Designing a minibinder against maltose O-acetyltransferase

The target was maltose O-acetyltransferase from Bacilli: MEKAFLPYLNTGKMVPETDGLRQLISQIQVENKSLVQELNTNVQTYDSTRQLLEKITNQPIDPTTIINVPFQTDFGRHITFGKNVYVNMDVFMTDLGGITIEDDVLIAPRVKILTVNHPLNPSDRHKLELKSVTLKQNCWIGADATIMPGVTVGENAVVAAGAIVTKDVPANTVVAGVPAQVIKKI

The starting design was a 68-residue minibinder: MELTDADLEFFRRLFEILGRENGGRDPEKTVLDHLDEHLAAMPDLSEEDRRRLRAVAADVIAEVKREN

Folding the sequences together gives this model.
Amino acid sequence: MEKAFLPYLNTGKMVPETDGLRQLISQIQVENKSLVQELNTNVQTYDSTRQLLEKITNQPIDPTTIINVPFQTDFGRHITFGKNVYVNMDVFMTDLGGITIEDDVLIAPRVKILTVNHPLNPSDRHKLELKSVTLKQNCWIGADATIMPGVTVGENAVVAAGAIVTKDVPANTVVAGVPAQVIKKI
Amino acid sequence: MELTDADLEFFRRLFEILGRENGGRDPEKTVLDHLDEHLAAMPDLSEEDRRRLRAVAADVIAEVKREN
């Protein structure tokens, strides 16, 4: 997490439309776009994918973690991967608000993880509200699920396929539906 | 909390943008107001790291003033 974001991260303070940080975000997104395009249009091995993602995230990634392409991120620098994580194809992350993926997490195809909201007040609409997402150890995010900004998915939890998760998921539970509700304890 | 060289480079990029807002007419006020906000968000920084960040801001302000 770039420390220049600390005034805004999970604080309720919004990034204004015409702020210098907003301009820097745009510059970094342009730089990241080239790396993401290279990742998704060239022949990759698991090792070459990991090396490109270390450039995108600006952090080391454990060799046990596997990320399949295509993989999309808009900022890149605010994603942390634990060990033995498996990310399937077509996963999308808007990571400006911070995404933490702990050890042994399984992420199924077409999962979307979002960390940016726009305010409900129309006069503020173009500001950015940043709320982090955490996927705790050993959770499983089912295919085509959406994780909304500010959500923590508890350890060992399961998010059923197609769910839209708008609130924290307790550890050792299964959630399903739109909006997702707890349907089972593990 | 510790400021790395990479952290300082990121802040330098930010301060360079801020110092050139409005055609660089008041780089000192613009950069220093934002510096104060960021220092307040990092209350556990050492005095050494606070001085390092202030030095980055001062360097940028001087650079922008030389351009104008």

All structures and binding effects described here were predicted by computer, not measured in a laboratory.

The first mutant changed binder arginine 13 to leucine, glutamate 37 to proline and alanine 41 to valine. In their presence, predicted binding appeared greatly diminished. Arg13, in the first helix, had formed a hydrogen bond with target Gln27 and a salt bridge with target Glu31; leucine kept only the contact with target Leu24. Pro37 gave up a salt bridge to target Lys13 and may have strained the second helix, since proline lacks a backbone amide hydrogen.

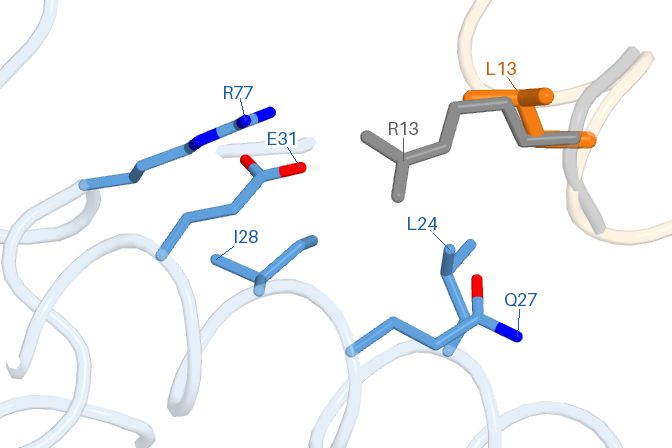
Arginine 13 to leucine, with the old side chain gray, the new one orange, and target Leu24, Gln27 and Glu31 blue. Only one of the repeated predictions is pictured each time, with dashes for its possible hydrogen bonds; some don't hold up in repeat predictions, and the text doesn't count them.

The starting design remained the current lead, and the next mutant changed phenylalanine 11 to asparagine and leucine 18 to valine. The computed verdict was reduced binding. These first-helix residues had rested against the target, Phe11 on its Lys3 and Ala4, and Leu18 on its Gly20. Both smaller replacements hardly reached that surface, which probably loosened the fit.

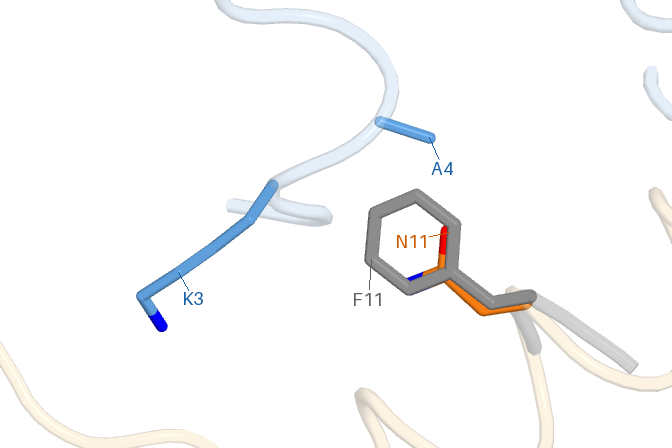
Phenylalanine 11 to asparagine, beside target Lys3 and Ala4.

Arginine 13 to phenylalanine, isoleucine 17 to threonine and glutamate 21 to aspartate came next. Against the current lead, this mutant was predicted to lose heavily on binding. Phe13 lay against target Leu24 and Gln27 but could not replace arginine's polar bonds. Thr17, one helical turn along, lost isoleucine's hydrophobic contact with target Leu24, while Asp21 traded a hydrogen bond to the backbone of target Gly20 for contact with target Gln23.

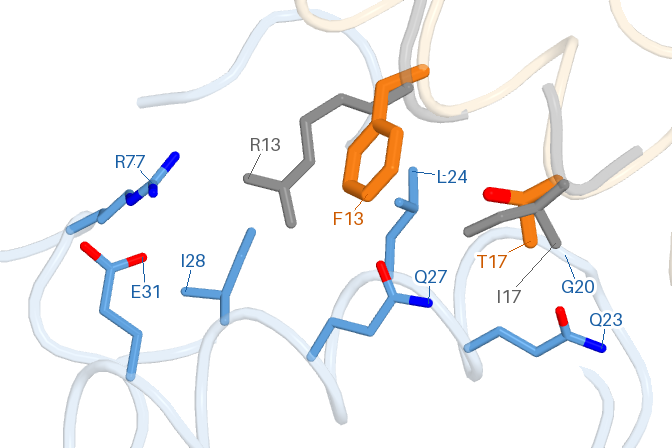
Arginine 13 to phenylalanine and isoleucine 17 to threonine, near target Gln23, Leu24, Gln27 and Glu31.

Carrying aspartate 7 to glutamate and phenylalanine 11 to leucine, the binder was expected to be much weaker than the current lead. Asp7 had formed a salt bridge with target Lys3, which Phe11 also touched. Although the mutations preserved charge and hydrophobicity, the mutant could not be placed reliably on the target, so its contacts offered no explanation.

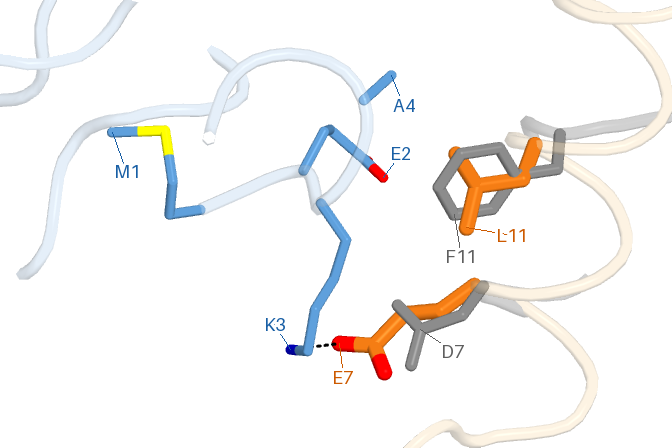
Aspartate 7 to glutamate and phenylalanine 11 to leucine, near target Glu2, Lys3 and Ala4.

In the presence of glutamate 37 to tyrosine and methionine 42 to tyrosine, modelled binding appeared diminished. Tyr37 spread across target Pro7, Tyr8 and Lys13, and Tyr42, in the loop after the second helix, hydrogen-bonded to the backbone of target Lys3. However, the salt bridge to target Lys13 disappeared, as did contacts elsewhere, suggesting that the bulky rings cost more than they added.

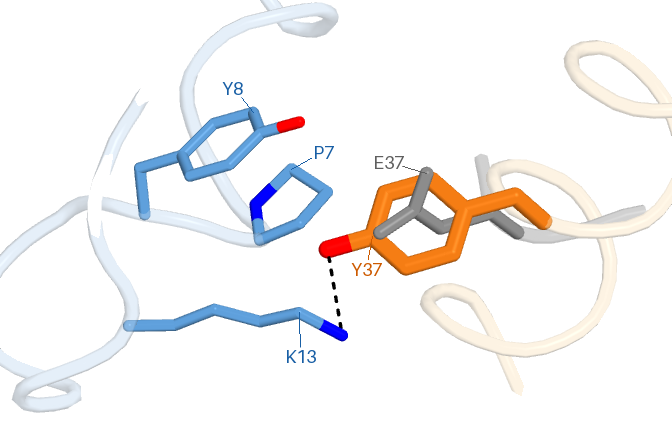
Glutamate 37 to tyrosine, beside target Pro7, Tyr8 and Lys13.

For aspartate 7 to leucine, phenylalanine 10 to tyrosine and glutamate 21 to glutamine, the predicted verdict was sharply reduced binding. Phe10, in the first helix, had nestled among target Glu2, Ala4, Phe5, Leu24 and Ile28. No dependable arrangement emerged for the mutant. A hydroxyl may have suited that mostly nonpolar patch poorly, and Leu7 had no charge to pair with target Lys3.

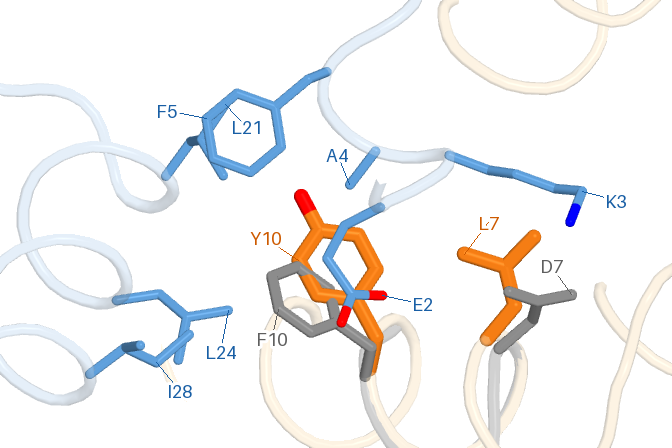
Phenylalanine 10 to tyrosine and aspartate 7 to leucine, overlaid on the earlier design's pose near target Lys3, Phe5, Leu24 and Ile28.

Another mutant combined aspartate 7 to tyrosine, arginine 13 to glutamate and glutamate 21 to glutamine. Against the current lead, it lost by a wide margin on computed binding. Its position on the target was uncertain. Plausibly, removing the charged partners of target Lys3 and Glu31 was costly, especially as binder Glu13 would repel the latter.

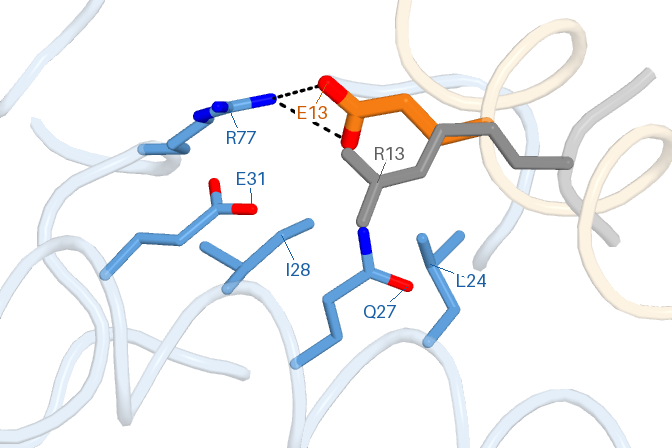
Arginine 13 to glutamate, near target Gln27, Glu31 and Arg77.

With alanine 6 to serine, phenylalanine 11 to tyrosine and methionine 42 to threonine, the binder was predicted to be stronger than the current lead. Ser6 hydrogen-bonded to target Asn58, where alanine had made no lasting contact. Tyr11 kept its ring against target Lys3 and Ala4 while adding hydrogen bonds to their backbone, and Thr42 touched target Leu6 and Pro7. Adding polar bonds while retaining the ring probably helped, although no single mutation could be credited. All three were carried forward.

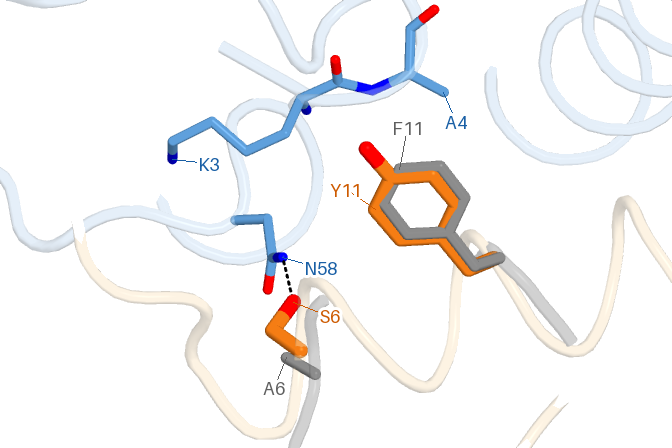
Phenylalanine 11 to tyrosine and alanine 6 to serine, with target Lys3, Ala4 and Asn58.

In the presence of arginine 13 to threonine and alanine 41 to glutamate, predicted binding appeared diminished relative to this new lead. Thr13 still touched target Leu24 but lost the bonds to target Gln27 and Glu31, and binder Tyr11 lost its hydrogen bond to target Ala4. A new salt bridge from Glu41 to target Lys13 apparently did not compensate.

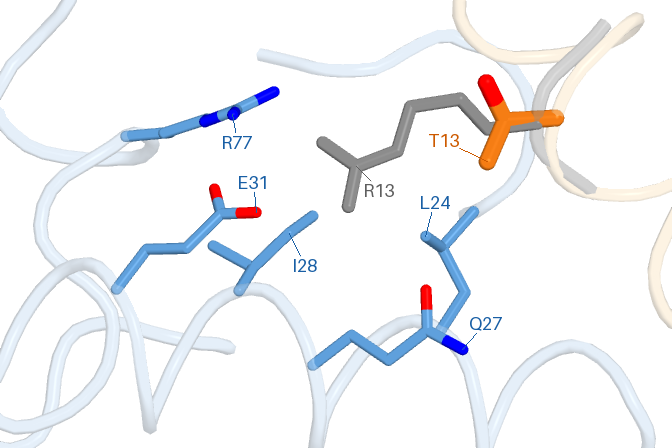
Arginine 13 to threonine, near target Leu24, Gln27 and Glu31.

The modelled verdict on arginine 13 to serine with isoleucine 17 to asparagine was reduced binding. Serine was presumably too short to reach arginine's polar partners. Asn17 gained a hydrogen bond to the backbone of target Gly20 but withdrew from target Gln23 and Leu24. Because polar groups must shed water to pair up, a new hydrogen bond need not repay lost packing.

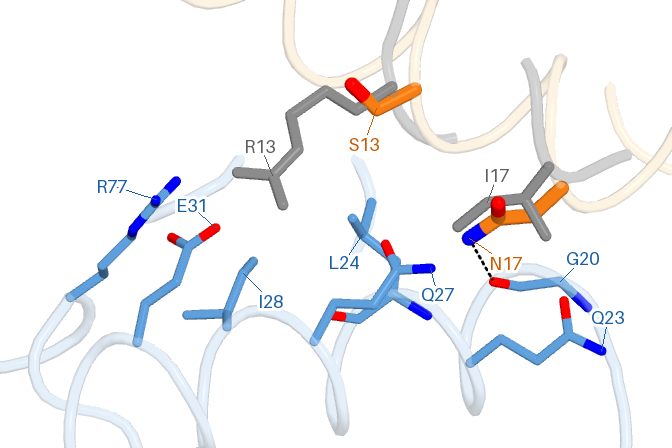
Isoleucine 17 to asparagine and arginine 13 to serine, near target Gly20, Gln23, Leu24 and Glu31.

Next came tyrosine 11 to phenylalanine, leucine 14 to aspartate and histidine 38 to alanine. Against the current lead, the mutant was expected to lose badly on binding. It had no trustworthy placement, leaving only the old contacts as clues. Leu14 had covered target Gly20 and Leu21, where burying a charge would probably be costly. The other mutations removed the hydroxyl of Tyr11 and the His38 ring that had met target Ala4 and Pro7.

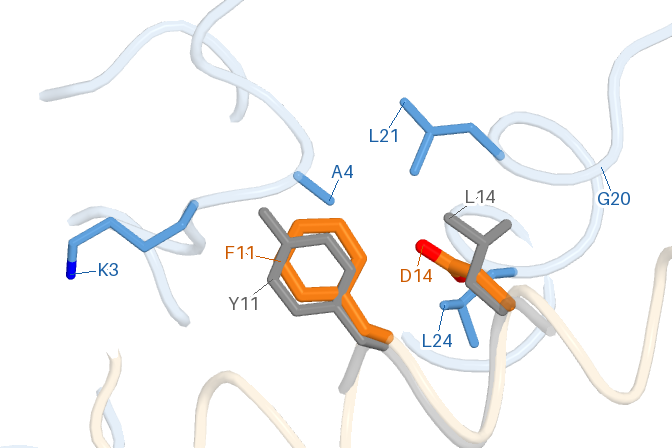
Leucine 14 to aspartate and tyrosine 11 to phenylalanine, overlaid on the earlier design's pose near target Lys3, Ala4, Gly20 and Leu21.

Carrying histidine 34 to tyrosine and aspartate 44 to glutamate, the binder was computed to be stronger than the current lead. In the second helix, His34 had only grazed target Asp19, and Tyr34 lightly brushed target Asp19 and Leu21. Loop residue 44 made no persistent target contact in either form. The contacts did not explain the gain, but both mutations joined the current lead.

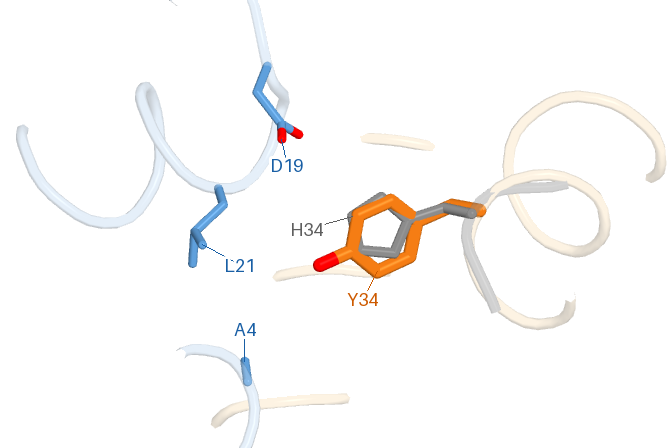
Histidine 34 to tyrosine, near target Ala4, Asp19 and Leu21.

With leucine 3 to valine, tyrosine 11 to arginine and isoleucine 17 to threonine present, predicted binding appeared greatly diminished. Val3, in the opening loop, no longer reached target Lys3. Arg11 kept a hydrogen bond to that lysine's backbone but lost the close fit against it and the bond to target Ala4. Thr17 again fell short of target Leu24, so lost packing may have accumulated across the sites.

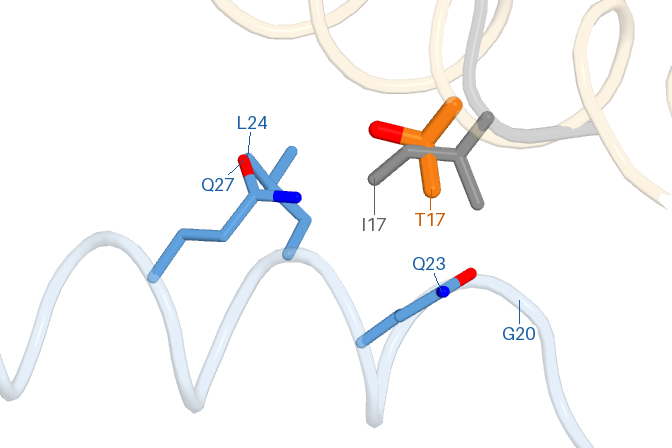
Isoleucine 17 to threonine, beside target Gly20, Gln23 and Leu24.

The computed verdict on methionine 1 to glutamate and phenylalanine 10 to glutamine was severely reduced binding. Met1 had leaned on target Lys3 and Leu6, whereas Glu1 only skimmed the lysine. Gln10 retained contact with target Glu2 but left target Ala4, Phe5, Leu21, Leu24 and Ile28. Uncovering this hydrophobic patch was a likely cause, though the mutations were not tested separately.

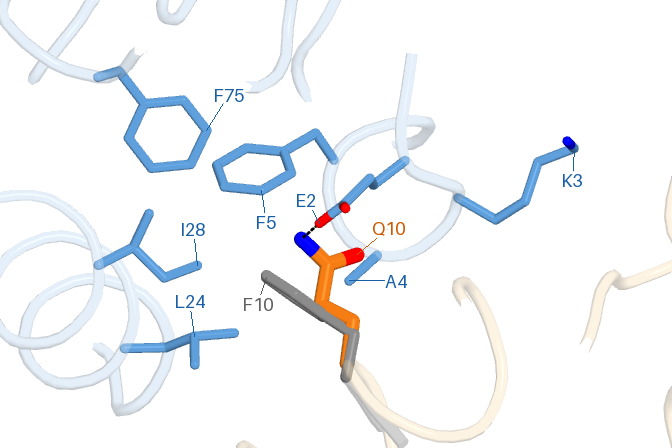
Phenylalanine 10 to glutamine, among target Glu2, Ala4, Phe5, Leu24 and Ile28.

Against the current lead, glutamate 16 to leucine with valine 60 to alanine roughly tied on predicted binding. Neither position, in the first and third helices respectively, engaged the target steadily before or after, which probably explained the tie. The current lead was retained.

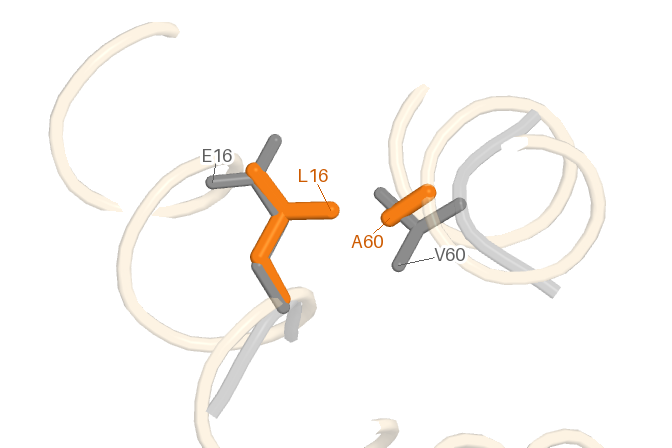
Glutamate 16 to leucine and valine 60 to alanine, with no target residue close enough to draw.

Bearing leucine 3 to valine, histidine 38 to lysine and alanine 41 to asparagine, the binder was expected to be weaker than the current lead. Lys38 exchanged histidine's contacts with target Ala4 and Pro7 for a hydrogen bond to target Tyr8, and Asn41 added one to target Lys13. Meanwhile, Val3 scarcely reached target Lys3, and binder Tyr11 lost its hold on that residue. The new polar bonds seemingly did not make up for the disturbed fit.

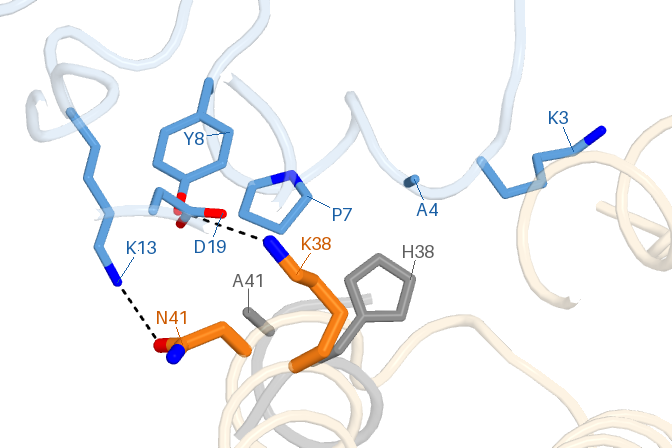
Histidine 38 to lysine and alanine 41 to asparagine, near target Ala4, Pro7, Tyr8 and Lys13.

The best design overall carried alanine 6 to serine, phenylalanine 11 to tyrosine, histidine 34 to tyrosine, methionine 42 to threonine and aspartate 44 to glutamate. It was predicted to bind better than the starting design, with a confidently modelled interface.

Its sequence was: MELTDSDLEFYRRLFEILGRENGGRDPEKTVLDYLDEHLAATPELSEEDRRRLRAVAADVIAEVKREN

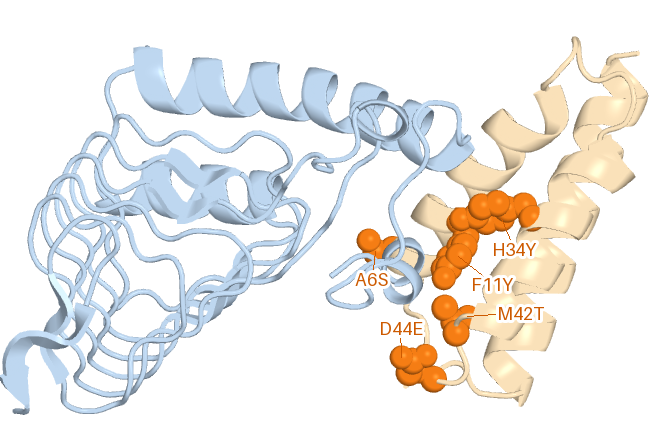
The whole final complex, with the target pale blue, the binder pale orange and side chains that differ from the start as orange spheres.

Against this target, the predictions favored a first helix with a hydrophobic face: Phe10 in the patch around target Phe5, Leu24 and Ile28, Leu14 over target Gly20 and Leu21, and Ile17 against target Gln23 and Leu24. Alongside these, they favored the long, positive Arg13 reaching target Gln27 and Glu31, Asp7 pairing with target Lys3, and Tyr11 offering both a ring and hydrogen bonds to target Lys3 and Ala4. Binder His38, Ala41 and Thr42 covered target Pro7, while Ser6 bonded to target Asn58 and Tyr34 accompanied a gain with no clear role.

The predictions disfavored mutants that replaced Arg13, put polar or charged residues at binder positions 10, 14 or 17, removed the rings at 11 or 38, or traded snug packing for hydrogen bonds. Since every mutant combined mutations, these preferences for individual positions remained inferences.